# An antibody Fv against Arabidopsis NERD

The starting design was an antibody Fv that sat across helices and a basic loop of its target, zinc finger CCCH domain-containing protein 19 (NERD) from Arabidopsis thaliana.

Target sequence: SDETMEWASKELLDLVVHMRRGDRSFLPMLEVQTLLLAYIKRYNLRDPRRKSQVICDSRLQNLFGKSHVGHFEMLNLLDSHFLK

Starting design: VH: QVQLVESGGGVVQPGRSLRLSCTASGFTFDDWDMHWVRQAPGKGLEWVAAESYDGRKKYYADSVKGRFTISRDNSKNILFLQMDSLRLEDTAVYYCARDDWASAFDIWGQGTLVTFSS VL: DIQMTQSPSSVSASVGDRVTITCRASQGIGSYLAWYQQKPGKAPKLLIYDASSLQSGVPSRFSGSGSGSDFTLTISSLQPEDFATYYCQQTNSFPYTFGGGTKVEHK

The two are predicted to dock like this:
């Protein structure tokens, strides 16, 4: 509903607001994926040894619940953060 | 040296099945997500399927979903593509490729050709 | 699916020419774009990843630029070995779609 119009979890919205300079408007999954990948590149979070992995910073650890997360695993975990 | 070698292509009849293999050497196979890409004769590249390094997540192009199954055996360093209910439009050279995590496919095999007889 | 529109479909050029190939995505893909070179009968070879990063072993005459939706591959001075077909590919989201290719051929 409109009063419960959080389209995403608190953790995903934190990422979105950070990357979009305060804008918390709805983003579809594809745009969230683009934004997440931009975040990982901006903060150089790719594991140089395990090429399929991201080393989570505190924000991604809050979002995904893991210190390391696989690329395909991240895509799967994102879905549960969409509340609508 | 880092190498991917595909095998299992051949001439089949429409509606039949074929299993492709891709043998990896020279790198730690279970650290890498892997892909299949195909190219019809004289045409461009088409992404077909992907599988995560641990085999737990699989993704498919709509054109093959429900007919093709990607799998891997990390103990033997082999990636597979099981192709069921084959159609004439599946005619292509099939490549396996190593994914440098959302950056690009940095290593490709030489490909294996799948064609049809009537 | 993200459509990748590559142009031109072919280029006639001479050794020493500057060649520019463009690729446009139907939606924003950040910088998650790769460029490949393919010669007849061979597998594609990675040239550029992450839109602008040069793959190890690739000559510096190749460069990539762009972000968002519009991307360019430039060959600053074409060499005889550069006659080939070039493909872009988005790697932002599945399916990882390719452009239609650009054939660079001898004038």
């Amino acid at each position: 509903s409109d009063e419960t119009m959080e389209w995403a979890s608190k953790e995903l919205l934190d990422l979105v607001v950070h990357m979009r300079r305060g804008d918390r408007s709805f983003l579809p999954m594809l745009e969230v994926q683009t934004l997440l990948l931009a975040y990982i590149k901006r903060y150089n979070l790719r594991d140089p040894r395990r090429k399929s992995q991201v080393i989570c910073d505190s924000r991604l650890q809050n979002l995904f619940g893991k210190s390391h997360v696989g690329h395909f695993e991240m895509l799967n975990l994102l879905d549960s953060h969409f509340l609508k | 040296q880092v190498q991917l070698v595909e095998s299992g292509g051949g001439v089949v009849q429409p509606g039949r099945s074929l299993r492709l293999s891709c043998t990896a050497s020279g790198f730690t196979f279970d650290d890498w997500d892997m892909h299949w890409v195909r190219q019809a004769p004289g045409k461009g590249l088409e992404w077909v399927a992907a599988e995560s390094y641990d085999g737990r997540k699989k993704y498919y192009a709509d054109s093959v979903k429900g007919r093709f199954t990607i799998s891997r055996d990390n103990s033997k360093n082999i990636l597979f593509l099981q192709m069921d209910s084959l159609r004439l439009e599946d005619t292509a050279v099939y490549y396996c490729a190593r994914d440098d995590w959302a950056s690009a496919f940095d290593i490709w095999g030489q490909g294996t050709l799948v064609t049809f007889s009537s | 699916d993200i459509q990748m529109t590559q142009s031109p479909s072919s280029v006639s050029a001479s050794v020493g020419d500057r060649v520019t190939i463009t690729c446009r995505a139907s939606q924003g893909i950040g910088s998650y774009l790769a460029w490949y070179q393919q010669k007849p009968g061979k597998a594609p070879k990675l040239l550029i990843y992450d839109a602008s990063s040069l793959q190890s072993g690739v000559p510096s005459r190749f460069s990539g630029s762009g972000s968002g939706s519009d991307f360019t591959l430039t060959i600053s001075s074409l060499q005889p070995e550069d006659f080939a077909t070039y493909y872009c590919q988005q790697t932002n989201s599945f399916p990882y779609t390719f452009g239609g290719g650009t054939k660079v051929e001898h004038k």

Every structure and binding verdict here came from computation, not experiment. Residues are numbered sequentially along each chain, without an antibody numbering scheme.

Heavy-chain CDR-H1 and CDR-H3 faced the target loop carrying Arg46, Arg50 and Lys51, while CDR-H2 gathered around target Phe72. The light chain lay along the target's helical stretch from Leu30 to Lys41. Each step applied one or more swaps to the reference, the best design up to that point, and was ranked against it.

## The target's Lys41 and Arg46

Step 1 made the light-chain swap D50Y in CDR-L2. What happened to predicted binding was that it fell sharply. Light-chain Asp50 had formed a salt bridge with target Lys41, and with tyrosine there the Fv could not be placed reliably. Trading a compact counter-charge for a bulky neutral ring was the likely cause, and the swap was dropped.

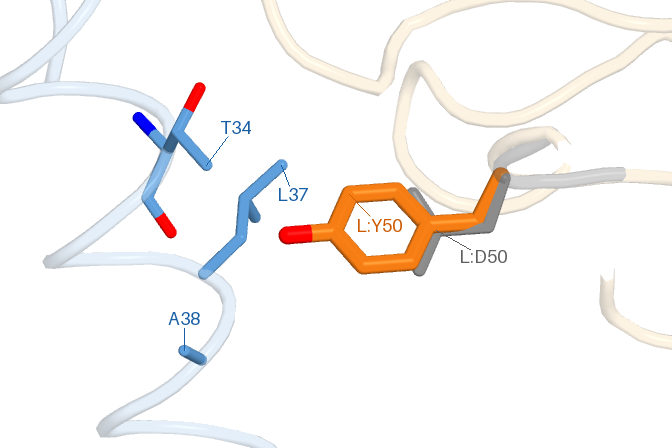
Light-chain D50Y near target Thr34, Leu37 and Ala38, with the old binder laid onto the new pose, the old side chain gray, the new one orange and target residues blue. These views use one predicted model apiece and draw its polar contacts as dashes; the description keeps to bonds found in a majority of the models.

For the heavy-chain D100E variant of step 2, modelled binding persisted essentially unchanged. Like aspartate, glutamate at this CDR-H3 position made a salt bridge and a backbone hydrogen bond to target Arg46, so the extra methylene seemed to be tolerated. Elsewhere, heavy-chain Asp30 and Tyr53 picked up target Arg50, while heavy-chain Lys57 let go of target Asn76. The starting design remained the reference.

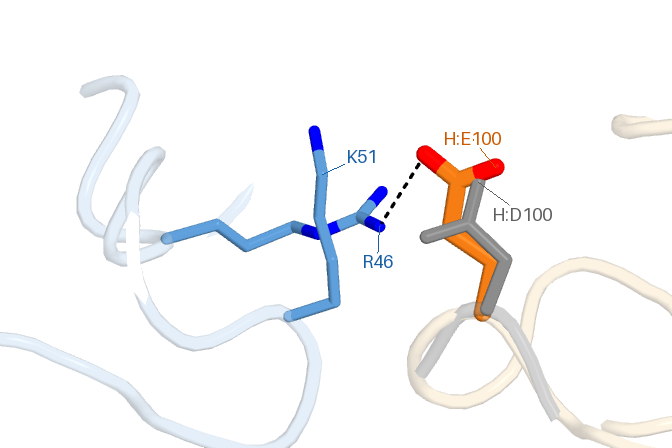
Heavy-chain D100E beside target Arg46 and Lys51.

In step 3, heavy-chain S103D, also in CDR-H3, pushed predicted binding steeply upward. Serine's hydrogen bond to target Arg46 became a salt bridge. Heavy-chain Asp100 moved its own salt bridge from Arg46 to target Lys51, and the CDR-H1 backbone gained hydrogen bonds to the same target loop. The added carboxylate probably helped by giving each of these basic residues its own acidic partner. This variant became the reference.

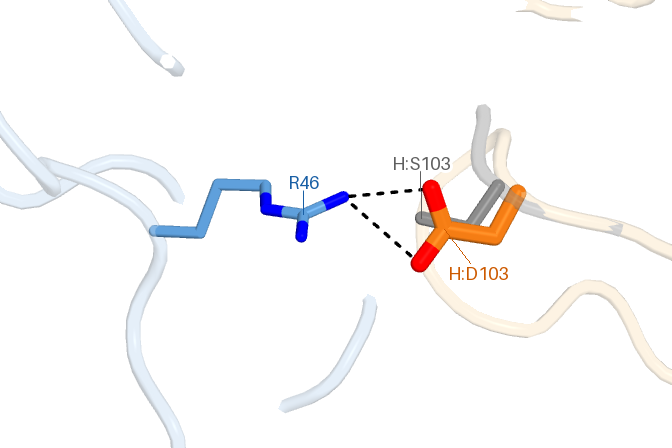
Heavy-chain S103D beside target Arg46.

## Around the target's Phe72

Step 4 combined heavy-chain D30Q, K57Q and W101V, one in each heavy-chain CDR. The predicted consequence was weakened binding. Trp101 had reached widely across the target, from Leu37 and Ile40 through the basic loop to Val54, His71 and Met74, whereas valine rested only against Ser52 and His71. Heavy-chain Gln30 lost the backbone hydrogen bond to target Arg50, and Gln57 lost contact with target Asn76. The missing indole was a plausible cause, but the step did not separate the swaps, and none was kept.

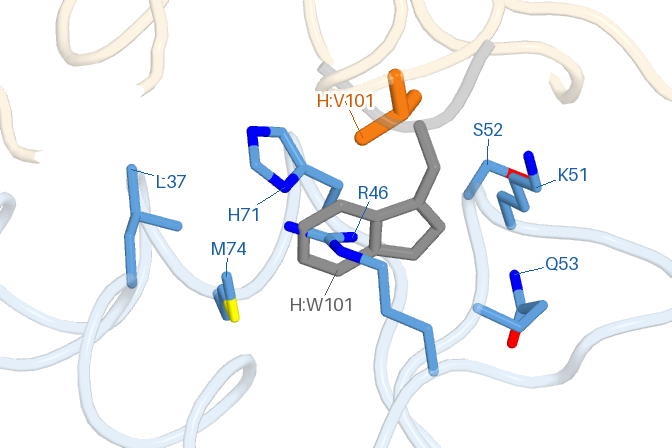
Heavy-chain W101V among target Leu37, Arg46, Lys51, Ser52, Gln53, His71 and Met74.

In step 5, the variant with heavy-chain K57S and Y59Q plus light-chain N92D was predicted to bind the target far worse. In the reference, heavy-chain Lys57 and Tyr59 had both leaned on target Phe72, and light-chain Asn92 in CDR-L3 had hydrogen-bonded to target Thr34. The variant found no dependable orientation. Thinner cover over Phe72 or a new charge beside Thr34 might have been responsible, and the reference stood.

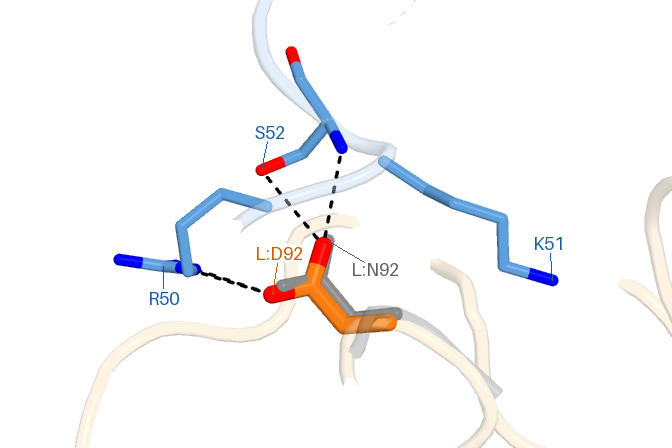
Light-chain N92D with target Arg50, Lys51 and Ser52, the old binder laid onto the new pose.

Step 6 brought together heavy-chain D33S, K57G and Y59S. What happened to computed binding was that it dropped a long way. The original side chains, from CDR-H1 and CDR-H2, had all touched target Phe72, and with smaller replacements the position of the Fv was again uncertain. This suggested that the phenyl ring needed enclosing, although no single swap could be blamed. All were discarded.

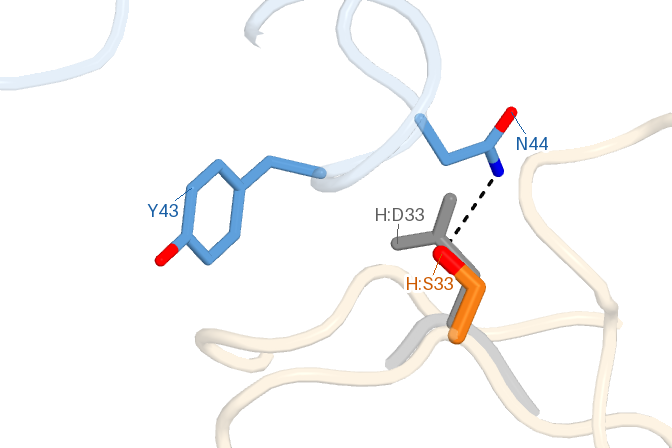
Heavy-chain D33S with target Tyr43 and Asn44, the old binder laid onto the new pose.

For the step 7 variant, carrying heavy-chain E51I and K57D with light-chain G30Y, predicted binding improved. In CDR-L1, glycine had only grazed target Thr34, whereas tyrosine lay against target Ala38 and Lys41. Heavy-chain Asp57 kept lysine's contacts with target Phe72 and Glu73 and its hydrogen bond to Asn76, to which heavy-chain Tyr59 now also bonded. Heavy-chain position 51 hardly reached the target before or after. The new aromatic surface offered one explanation, but the credit belonged to the set, which was carried forward whole.

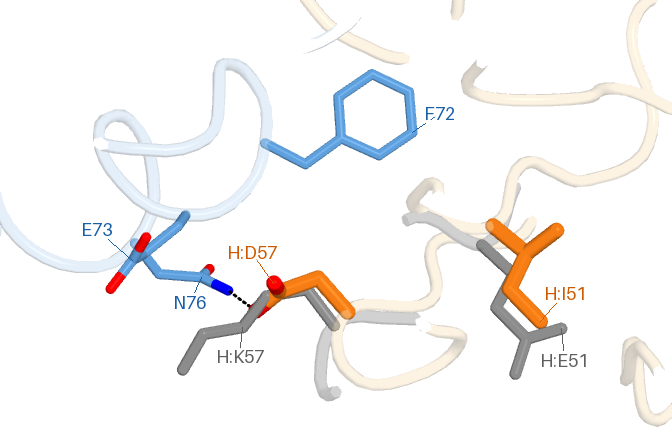
Heavy-chain K57D and E51I with target Phe72, Glu73 and Asn76.

## The heavy chain along the basic loop

In step 8, heavy-chain D31Q in CDR-H1 pushed modelled binding downward. Aspartate had made a salt bridge with target Arg50 and paired its backbone with that of target Lys51 and Ser52. Glutamine still hydrogen-bonded to Arg50 and Ser52, but the salt bridge and backbone pairing were gone, and heavy-chain Asp30 and Tyr53 also released Arg50. The negative charge appeared to help hold the loops together, and Asp31 stayed.

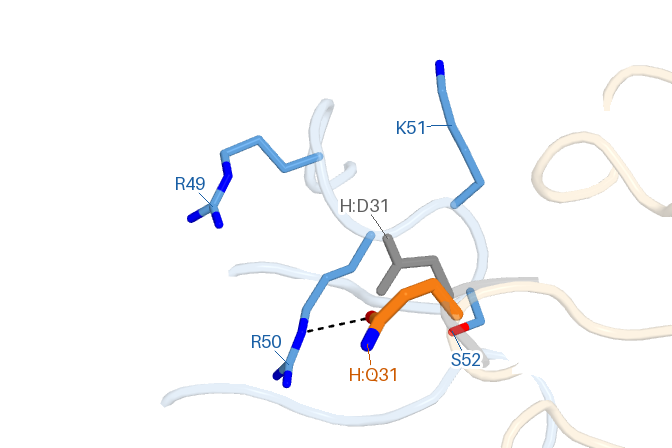
Heavy-chain D31Q beside target Arg49, Arg50, Lys51 and Ser52.

Step 9 made the single swap heavy-chain W101Q. Its computed consequence was weakened binding. Glutamine kept hydrogen bonds to the basic loop and still lay against target Arg46 and Lys51, but gave up the packing against target residues including Leu37, Ile40, Val54, His71 and Met74. A slender polar side chain apparently could not replace the broad face of an indole, a reading consistent with the earlier valine variant. Trp101 was retained.

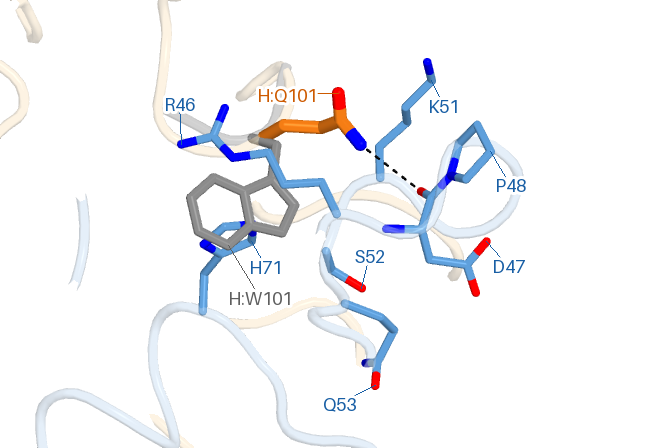
Heavy-chain W101Q among target Arg46, Asp47, Pro48, Lys51, Ser52, Gln53 and His71.

The heavy-chain W32H variant of step 10 was predicted to bind the target about as well as the reference. Histidine rested on target Lys51 as tryptophan had, and light-chain Ile2 gained a contact with target Leu30. A smaller ring seemed sufficient at this CDR-H1 position, but the swap was not adopted.

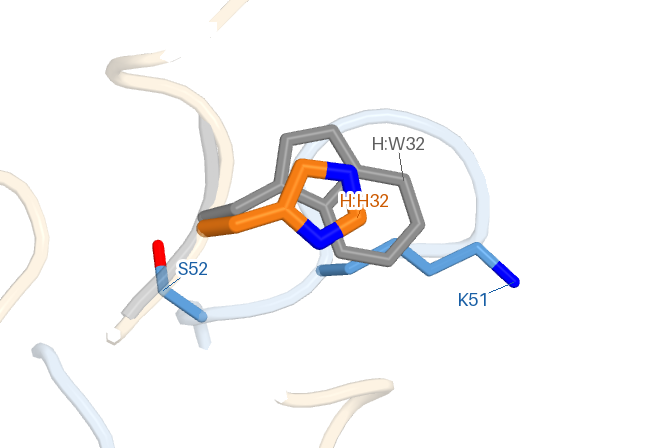
Heavy-chain W32H beside target Lys51 and Ser52.

Step 11 tried heavy-chain W32Y at the same site. What happened to predicted binding was that it rose slightly. Tyrosine also rested on target Lys51, so that contact did not explain the preference among the rings. The small gain may have come from a new salt bridge between neighbouring heavy-chain Asp31 and target Arg49. The swap entered the reference.

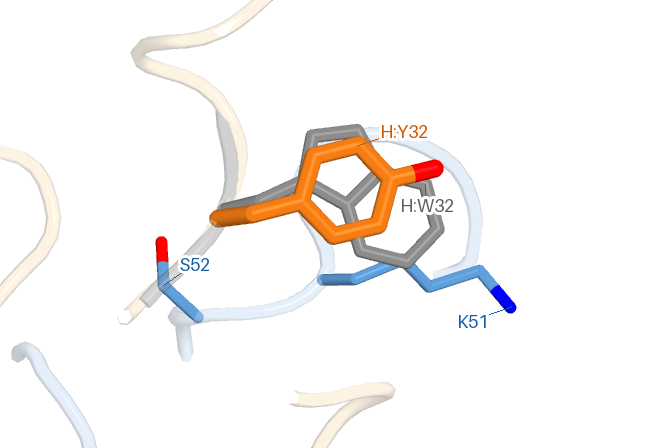
Heavy-chain W32Y beside target Lys51 and Ser52.

## The light chain along the helix

For the light-chain Y32A variant of step 12, computed binding persisted about unchanged. This CDR-L1 tyrosine had covered target Leu37 and Lys41 and hydrogen-bonded to the Leu37 backbone. Alanine scarcely reached either residue, and light-chain Ser31 lost its hydrogen bond to Lys41. Light-chain Tyr30, however, settled onto target Thr34 and Leu35, which may have compensated. The reference was left as it was.

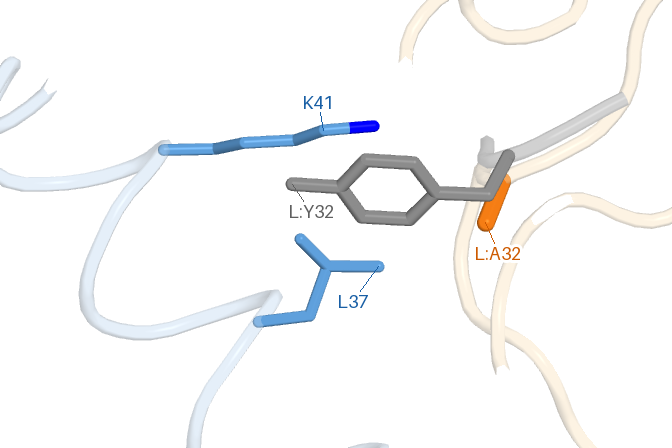
Light-chain Y32A beside target Leu37 and Lys41.

In step 13, light-chain Y32W pushed predicted binding upward. Tryptophan gave up tyrosine's hydrogen bond but kept the packing against target Leu37 and Lys41 and extended it to Arg46. Light-chain Tyr30 also gained contact with target Thr34. Together with the alanine result, this suggested that the hydroxyl was dispensable and that a wider ring could add useful surface. The swap was carried forward.

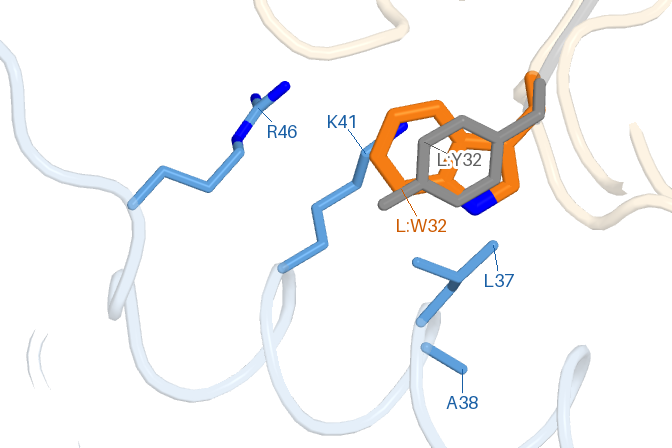
Light-chain Y32W with target Leu37, Ala38, Lys41 and Arg46.

Step 14 made the light-chain swap N92H in CDR-L3. The modelled consequence was preserved binding. Histidine kept the hydrogen bond to target Thr34 and added contact with target Leu30. Meanwhile light-chain Tyr30 slipped off target Thr34 and Ala38, and light-chain Trp32 off target Arg46. Gains and losses may have cancelled, and Asn92 stayed.

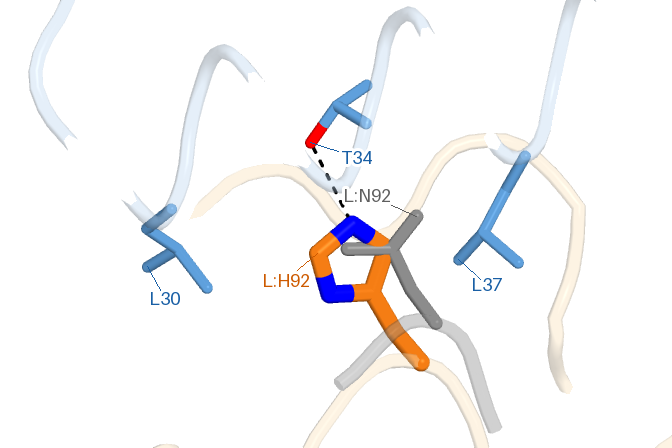
Light-chain N92H with target Leu30, Thr34 and Leu37.

## The interface as a whole

The best design of the series came from step 13. It carried heavy-chain W32Y, E51I, K57D and S103D with light-chain G30Y and Y32W. Its interface was modelled with confidence, and it was predicted to bind far better than the start.

Final design: VH: QVQLVESGGGVVQPGRSLRLSCTASGFTFDDYDMHWVRQAPGKGLEWVAAISYDGRDKYYADSVKGRFTISRDNSKNILFLQMDSLRLEDTAVYYCARDDWADAFDIWGQGTLVTFSS VL: DIQMTQSPSSVSASVGDRVTITCRASQGIYSWLAWYQQKPGKAPKLLIYDASSLQSGVPSRFSGSGSGSDFTLTISSLQPEDFATYYCQQTNSFPYTFGGGTKVEHK

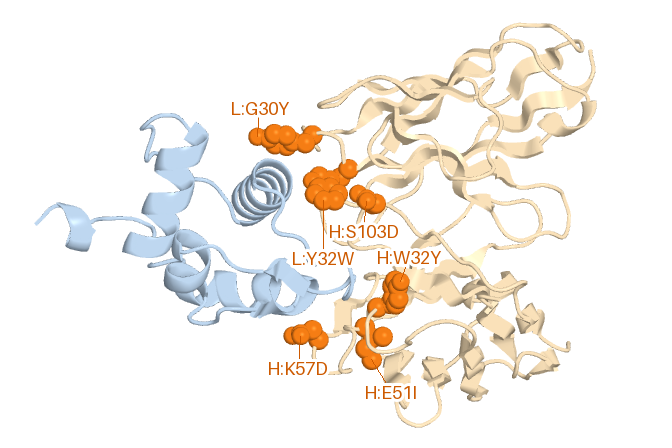
The whole final complex, with the target pale blue, the binder pale orange and the side chains that differ from the start as orange spheres.

The predictions favored acidic side chains opposite the target's basic ones: heavy-chain Asp103 at Arg46, heavy-chain Asp100 at Lys51, heavy-chain Asp31 at Arg49 or Arg50, and light-chain Asp50 at Lys41. They also favored broad aromatic surfaces, with tryptophan at heavy-chain 101 and light-chain 32. Heavy-chain 32 accepted each ring tried, with tyrosine slightly ahead, and light-chain 92 accepted asparagine or histidine as a hydrogen-bond partner for target Thr34. Light-chain Tyr30 and heavy-chain Ile51 and Asp57 were supported only as a group.

The changes to avoid, by the same predictions, were removing the charge at light-chain 50 or heavy-chain 31, shrinking heavy-chain Trp101 and, on the evidence of combined swaps alone, paring back heavy-chain Tyr59 and its neighbours around target Phe72.